A tyrosine on a strand of the target, a bacterial DNA methyltransferase, is the landmark of this binding site. Around it lie basic side chains, a short run of glycine and isoleucine, and a hydrophobic patch on a helix.

Target sequence: MTKLYNLKRQKQTRRRLRRDRTKAEAILWSRLRNRQLGYKFRRQYGIGKYVVDFCCPSVKLVVELDGGIHNSPEQAIKDRRRQKFLEDLGLRVKRYLNKDVASNLDDVLKDLFKVCKDLSVGEE

The starting design is a 68-residue minibinder that meets this surface with two helices.

Starting sequence: SPEQENRDDARDLRAEAQMAVELARKIERVGSRKTPRRRMRMLVLFLGSFREHARRAARRARRNAARQ

Folding the sequences together gives this model.
């Protein structure tokens, strides 16, 4: 907050993280779209003041991609506030690391399918 | 099949609408009495997403009908 502009090192780190997140988002969407897991996902979905990476409305699931880099205490507080807001609305929040989406995609998809299935049983 | 796609779209929009109603009620109950404008902005963003998805489903239904 206090910096008027990013240091070059910090700017390079942010650019790399943004590229990694964009890639991971595209990879995961390529396997979620068109009900490939049996559930309809929406991407870049607005919920209150937040835009979440993916949402499956039928089971009230939010999926968030995470860079996995040690966040500042300020960022950790913001992340917790975001998650609490979504959870207080009755949404389940699942977070996956960008590196896992890139390198362990099948495990991510298996876990996500299990989460959706468990939430479907509880929907009534 | 085009028929299954249309049924899936209808089911998905109903589920999305149901979630939207539940979330809107909870947003009002959380009671941001401070700024009605912030509450309205939250609802507009949310409804905008739903509107866009409904428009996409309508376009797909038209394409599916044209294949007949």
């Amino acid at each position: 907050m206090t910096k008027l502009y990013n240091l070059k090192r910090q700017k390079q780190t942010r650019r790399r993280l943004r590229r990694d997140r964009t890639k991971a988002e595209a990879i995961l969407w390529s396997r979620l779209r068109n009900r490939q897991l049996g559930y309809k996902f929406r991407r870049q979905y607005g919920i209150g003041k937040y835009v979440v990476d993916f949402c499956c409305p039928s089971v009230k699931l939010v999926v968030e991609l995470d860079g996995g880099i040690h966040n500042s205490p300020e960022q950790a507080i913001k992340d917790r506030r975001r998650q609490k807001f979504l959870e207080d609305l009755g949404l389940r929040v699942k977070r996956y690391l960008n590196k896992d989406v890139a390198s362990n995609l099948d495990d991510v998809l298996k876990d996500l399918f299990k989460v959706c299935k468990d939430l479907s049983v509880g929907e009534e | 099949s085009p028929e299954q796609e249309n049924r899936d779209d209808a089911r998905d929009l109903r589920a999305e609408a149901q979630m939207a109603v539940e979330l809107a009620r909870k947003i009002e109950r959380v009671g941001s009495r401070k700024t009605p404008r912030r509450r309205m902005r939250m609802l507009v963003l949310f409804l905008g997403s739903f509107r866009e998805h409904a428009r996409r489903a309508a376009r797909r239904a038209r394409r599916n009908a044209a294949r007949q």

Each step changes the baseline, meaning the best design so far, and is compared with it. All structures and outcomes here come from computation, with no affinity measured.

## Step 1: Ala15Gly

Ala15, in the binder's first helix, rests against the target's Ser58. With Ala15Gly, the design is predicted to bind far worse and has no reliable placement on the target. Glycine removes the contacting methyl group and makes a helix more flexible, and either effect could be responsible.

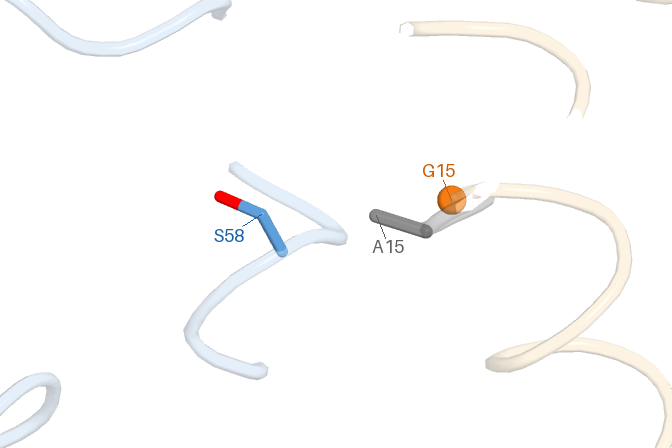
Ala15Gly beside target Ser58, with the old side chain in gray, the new in orange and target residues in blue. In every panel, a dashed line is a polar contact in that particular model; some don't hold up in repeat predictions, and the text doesn't count them.

## Step 2: Arg11Phe and Leu13Asp

Arg11Phe removes a first-helix positive charge near the target's Arg35, while Leu13Asp replaces a leucine that only grazes the target's Arg42. The pair is predicted to bind worse, and its contacts are uncertain. Aspartate's poor fit to helices may outweigh any relief from repulsion, but the two changes cannot be judged separately.

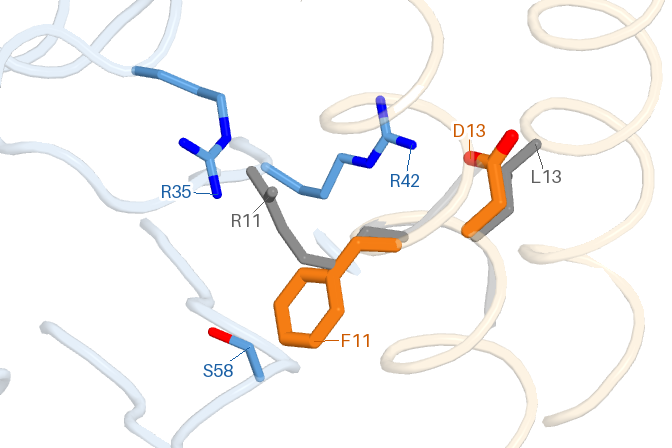
Arg11Phe and Leu13Asp with target Arg35, Arg42 and Ser58.

## Step 3: Asp8Pro

Asp8Pro alters a first-helix residue that has no lasting contact with the target in this baseline. The variant is predicted to bind far worse, with no clear docking position. Proline cannot donate a backbone hydrogen bond, so it probably disrupts the helix itself.

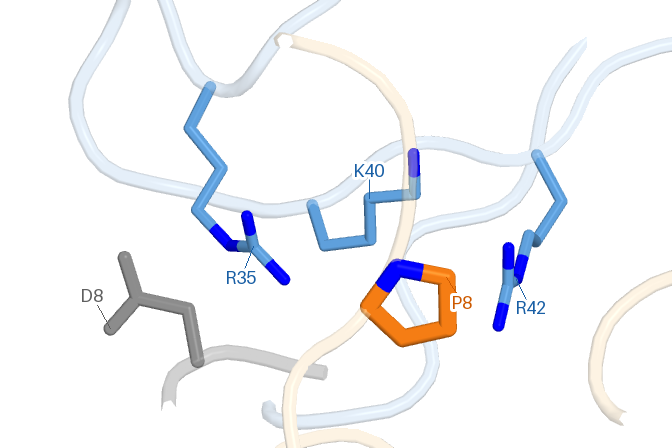
Asp8Pro overlaid on the baseline pose, with target Arg35, Lys40 and Arg42.

## Step 4: His53Gln

In the second helix, His53 lies against the target's Arg42 and Tyr45 and hydrogen-bonds to the arginine. His53Gln makes predicted binding worse and leaves the complex poorly defined. Glutamine can still form hydrogen bonds, which suggests that the shape of the histidine ring matters too.

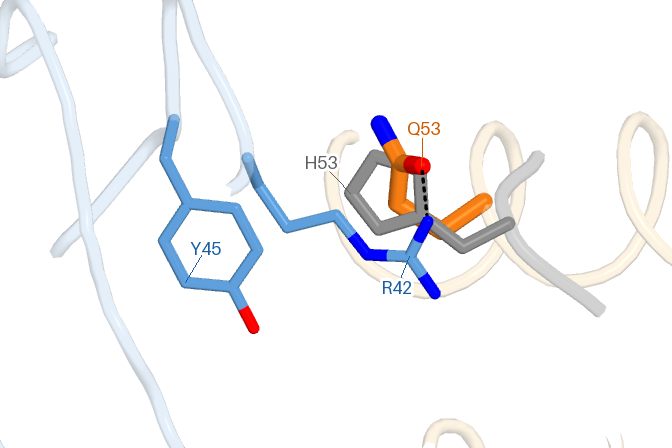
His53Gln with target Arg42 and Tyr45.

## Step 5: Glu22Tyr

Glu22Tyr replaces a first-helix glutamate that forms a salt bridge with the target's Lys60. This design is predicted to bind worse. No dependable pose emerges, plausibly because a bulky, neutral ring cannot supply the charge that pairs with lysine.

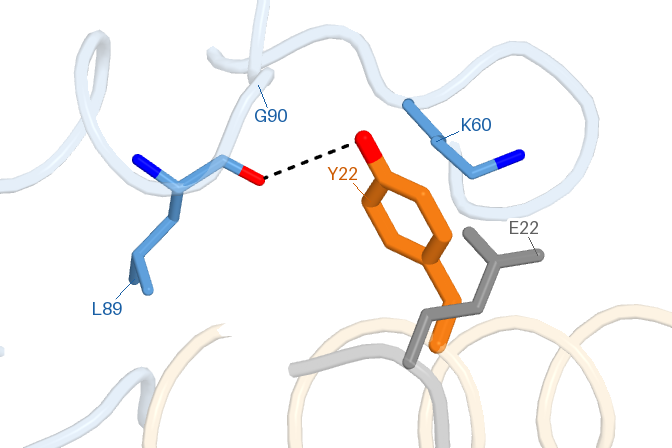
Glu22Tyr with target Lys60, Leu89 and Gly90.

## Step 6: Asp9Gln and Leu23Ile

Both changes fall in the first helix. Asp9Gln alters a residue with no regular partner, and Leu23Ile reshapes one that touches the target's Leu89 and Leu91. Predicted binding is about the same, so the starting design remains the baseline.

Gln9 is also unengaged, while Ile23 reaches only Leu89. The binder's Ser49 loses its contact with target Tyr45, and His53 its hydrogen bond to target Arg42, so those interactions appear dispensable here.

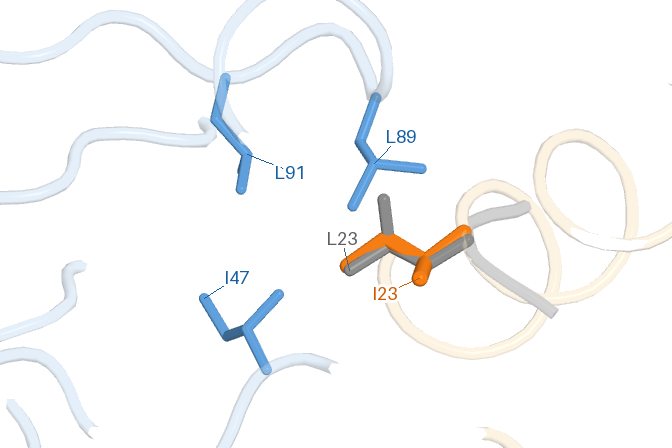
Leu23Ile with target Ile47, Leu89 and Leu91.

## Step 7: Glu22Asp

Glu22Asp shortens the acidic side chain that pairs with the target's Lys60. The result is predicted to bind better and becomes the baseline.

Asp22 keeps the salt bridge. Taken with the tyrosine variant, this suggests that negative charge suits the position. The contacts do not explain aspartate's advantage, although a shorter side chain may give up less freedom on binding.

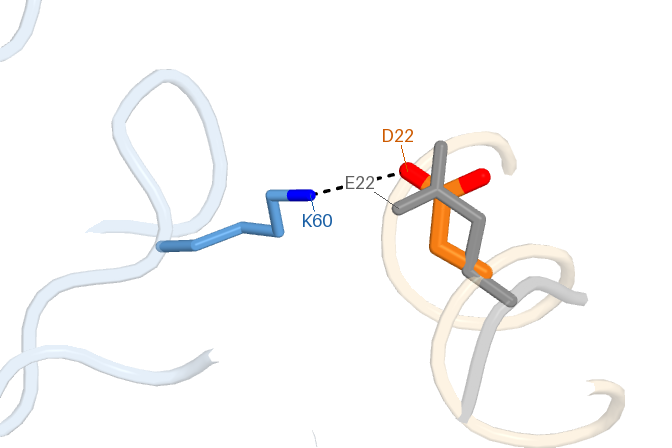
Glu22Asp beside target Lys60.

## Step 8: Glu16Leu

Glu16, in the first helix, forms a salt bridge with the target's Arg42, hydrogen-bonds to its Tyr45, and lies against both Tyr45 and Pro57. Glu16Leu puts a hydrophobic side chain in its place. The design is predicted to bind far better, and the change is carried forward.

Leu16 sits against Tyr45, and the binder shifts on the target. Binder Asp8 now meets target Lys40, Asp9 pairs with target Arg42, and Arg11 leans on target Ser58. In exchange, Asp12 leaves target Arg35 and Lys40, and Ala15 leaves Ser58. Leucine is probably easier than a charged group to bury against an aromatic ring, though the gain may also come from the wider rearrangement.

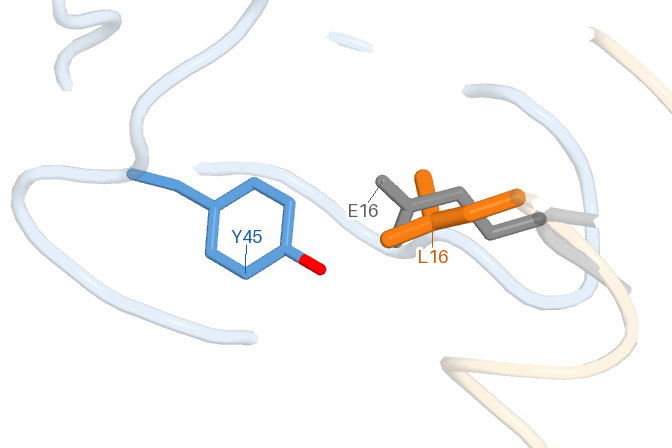
Glu16Leu beside target Tyr45, with the earlier binder overlaid on the new pose.

## Step 9: Leu16Val

Leu16Val puts a smaller, branched side chain where leucine meets the target's Tyr45. It is predicted to bind worse, so leucine stays. Val16 only brushes target Tyr45 and Pro57, although binder Asp8 gains a backbone hydrogen bond to target Arg42. The position seems to need reach as well as hydrophobicity.

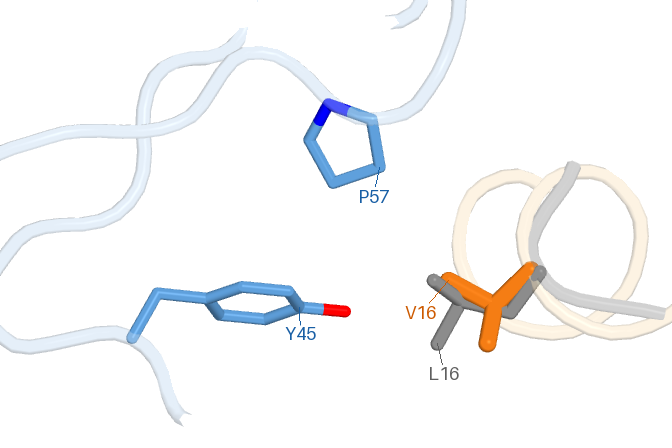
Leu16Val with target Tyr45 and Pro57.

## Step 10: Asp8Thr and His53Tyr

Binder Asp8 now forms a salt bridge with target Arg35 and touches Lys40. His53 rests on target Tyr45 and Gly46 and hydrogen-bonds to the glycine's backbone. Together, Asp8Thr and His53Tyr make predicted binding far worse, with no convincing arrangement of the complex. The lost charge, the larger ring or both could be to blame.

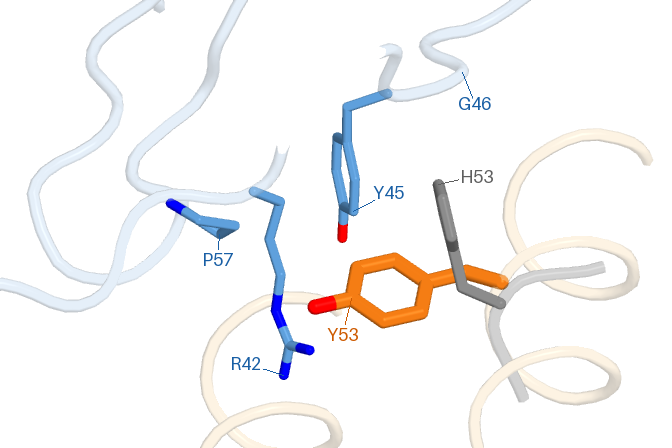
His53Tyr overlaid on the baseline pose, with target Arg42, Tyr45, Gly46 and Pro57.

## Step 11: Arg60Tyr

Arg60Tyr removes a second-helix positive charge that sits close to the target's Arg42. The variant is predicted to bind far worse.

Tyr60 finds no steady partner. Binder Phe46 loses contact with target Ile47, Ser49 stops packing against target Gly48, and His53 trades its hydrogen bond to target Gly46 for one to Tyr45. A looser fit along the strand may cost more than removing the repulsion saves.

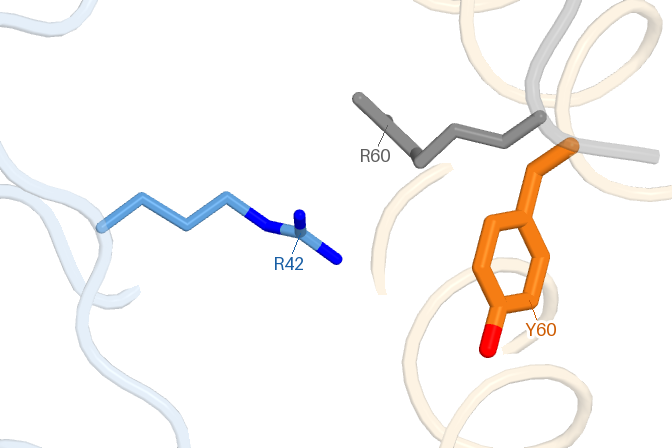
Arg60Tyr near target Arg42.

## Step 12: Arg38Met and Ser49Glu

In the second helix, Arg38 pairs with target Asp88 while lying near Lys84. Ser49 nestles against target Ile47 and Gly48, hydrogen-bonding to the latter's backbone. With Arg38Met and Ser49Glu, the design is predicted to bind far worse and cannot be placed with confidence. Glutamate may be too large so close to the strand, and methionine gives up a salt bridge, but neither effect is isolated.

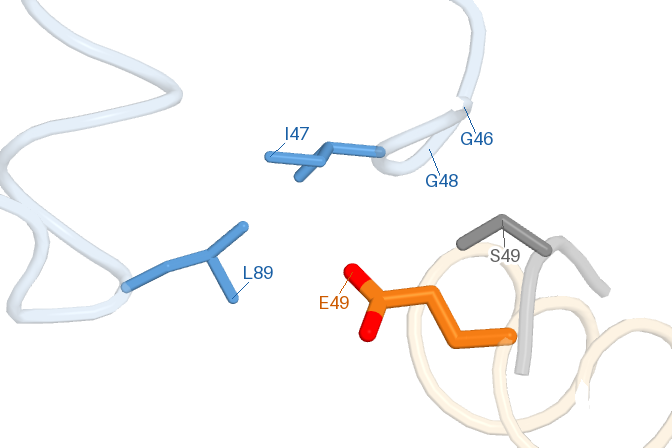
Ser49Glu overlaid on the baseline pose, with target Gly46, Ile47, Gly48 and Leu89.

## Step 13: Asp8Gln and His53Trp

Asp8Gln neutralizes the partner of target Arg35 and Lys40, and His53Trp enlarges the ring beside target Tyr45 and Gly46. Binding is predicted to be far worse, and no trustworthy contacts can be read. As in step 10, lost charge and crowding are both plausible causes.

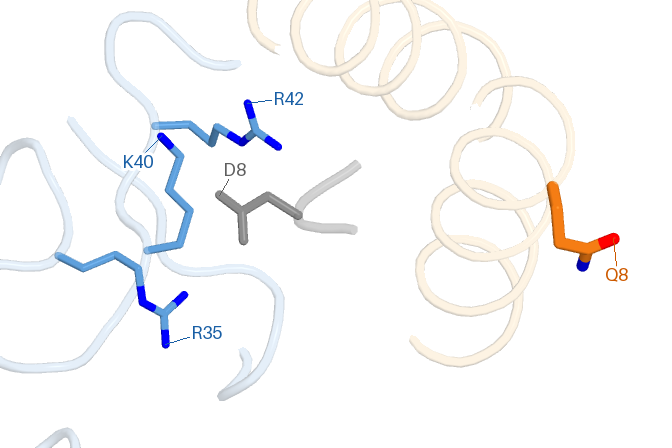
Asp8Gln overlaid on the baseline pose, with target Arg35, Lys40 and Arg42.

## Step 14: Leu45Lys and His53Met

Leu45Lys places a charge where the binder's second helix touches target Phe85, and His53Met removes the ring beside target Tyr45 and Gly46. This combination is predicted to bind far worse, with no settled pose. Lysine is costly to bury and methionine cannot reproduce histidine's hydrogen bond, so either might account for the loss.

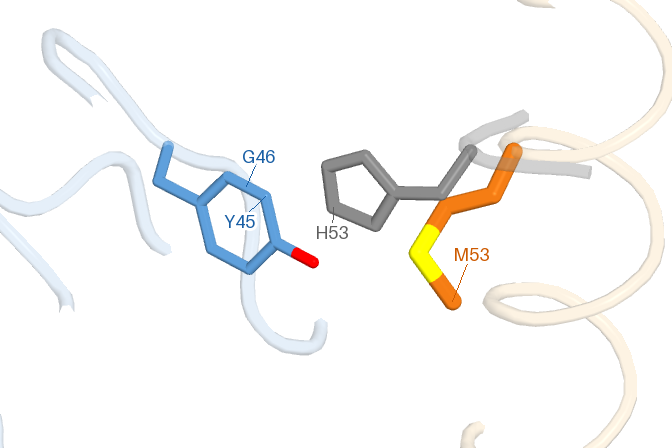
His53Met overlaid on the baseline pose, with target Tyr45 and Gly46.

## Step 15: Lys26Glu

Lys26Glu reverses the charge of a first-helix residue that now only skims the target's Asp88. Predicted binding is essentially unchanged, and the change is not kept. Glu26 makes no persistent contact, so the position probably lies too far out for its charge to matter much.

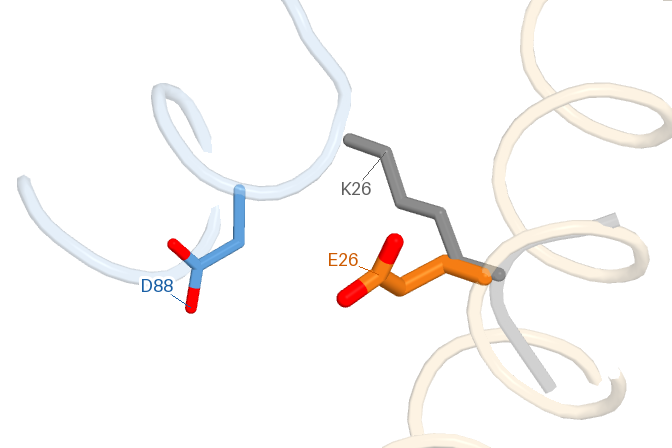
Lys26Glu near target Asp88.

## Step 16: His53Leu

His53Leu, made alone, replaces the ring that touches target Tyr45 and hydrogen-bonds to the backbone of Gly46. The design is predicted to bind far worse, and its position on the target becomes uncertain. Since glutamine also fell short in the earlier pose, the site appears to favor a flat ring and hydrogen bonding together.

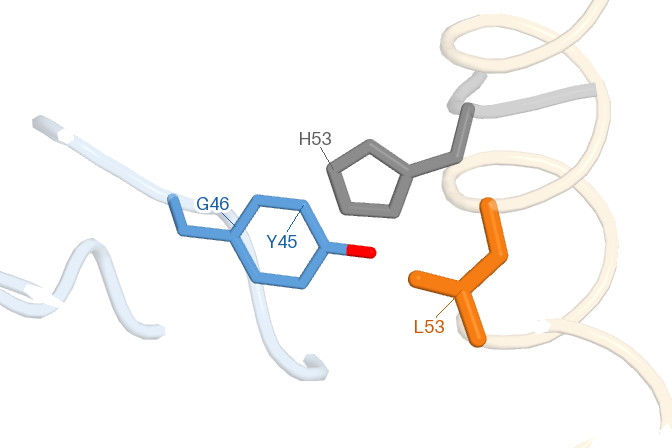
His53Leu overlaid on the baseline pose, with target Tyr45 and Gly46.

## Step 17: Lys34Phe

Lys34, in the second helix, forms a salt bridge with target Asp88 but also lies near the like charge of Lys84. Lys34Phe is predicted to bind about as well, and the baseline stands. Phe34 lies against both target residues, so new packing and reduced repulsion may offset the lost salt bridge.

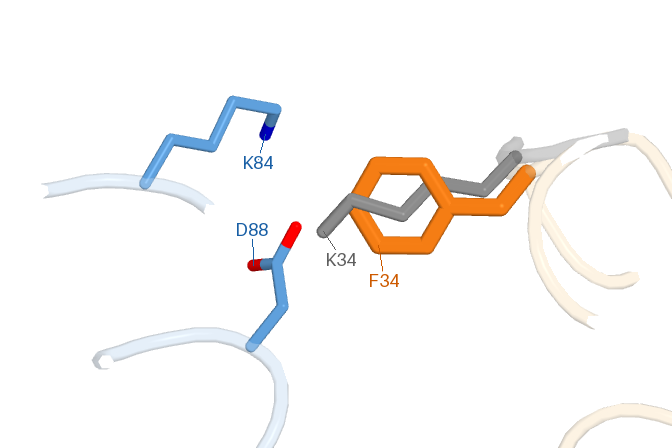
Lys34Phe with target Lys84 and Asp88.

## Step 18: Pro36Lys and Arg39Leu

Pro36Lys and Arg39Leu alter second-helix residues that have no consistent contact with the target. The pair is predicted to bind better, and both changes are kept.

Neither new residue engages the target. Elsewhere, binder Asp12 hydrogen-bonds to the backbone of target Ser58, and Ala15 returns to that serine. Ser49 gains a hydrogen bond to the backbone of target Gly46 but stops packing against Ile47 and Gly48, and binder Phe46 also leaves Ile47. Replacing proline may steady the helix and adjust its fit, though the credit cannot be divided between the changes.

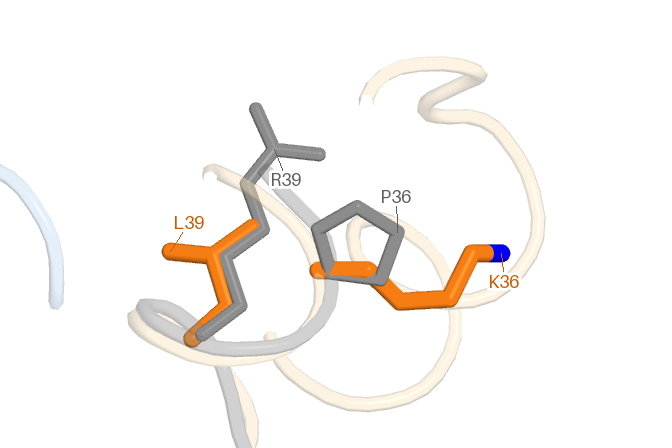
Pro36Lys and Arg39Leu, with no target residue close enough to be drawn.

## The resulting design

The best design carries Glu16Leu, Glu22Asp, Pro36Lys and Arg39Leu. It is predicted to bind far better than the start, and its interface is modelled with confidence.

Final sequence: SPEQENRDDARDLRALAQMAVDLARKIERVGSRKTKRRLMRMLVLFLGSFREHARRAARRARRNAARQ

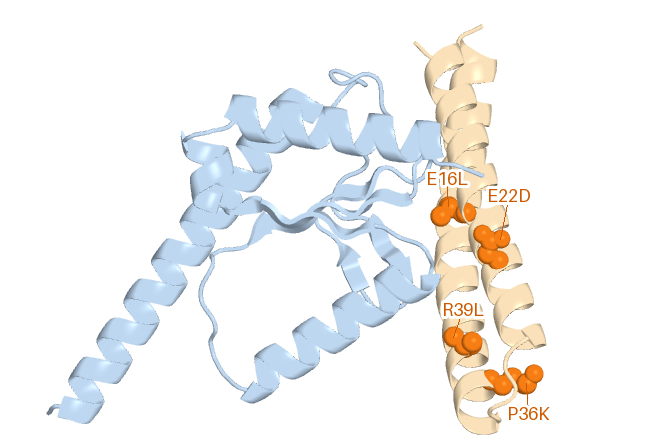
The whole final complex, with the target in pale blue, the binder in pale orange and side chains that differ from the start as orange spheres.

## What this target wants

The predictions favor acidic side chains on the first helix, facing the target's basic patch. Binder Asp8 pairs with target Arg35, while Asp9 and Asp12 pair with target Arg42. Nearby, binder Arg11 and Ala15 rest on target Ser58. The target's hydrophobic patch of Phe85, Leu89 and Leu91 is covered by the binder's nonpolar Met19, Met42, Leu45 and Phe46, with Arg38 bridging to target Asp88 alongside.

Along the strand bearing target Tyr45, the models favor compact polar residues. Binder Ser49 hydrogen-bonds to the backbone of target Gly46 and Gly48, and His53 both touches and hydrogen-bonds to the tyrosine. Every design that replaces His53 is predicted to bind worse.

Leucine is preferred to glutamate or valine at binder position 16, and aspartate to glutamate or tyrosine at 22. Neither is among the final model's steady contacts, so those preferences may depend on the pose in which they were tested.

The predictions argue against putting glycine or proline into the first helix, and against assuming that a like charge such as binder Arg60 can safely be replaced. More tentatively, because these changes came in pairs, they discourage neutralizing Asp8 or adding charge at binder positions 45 and 49.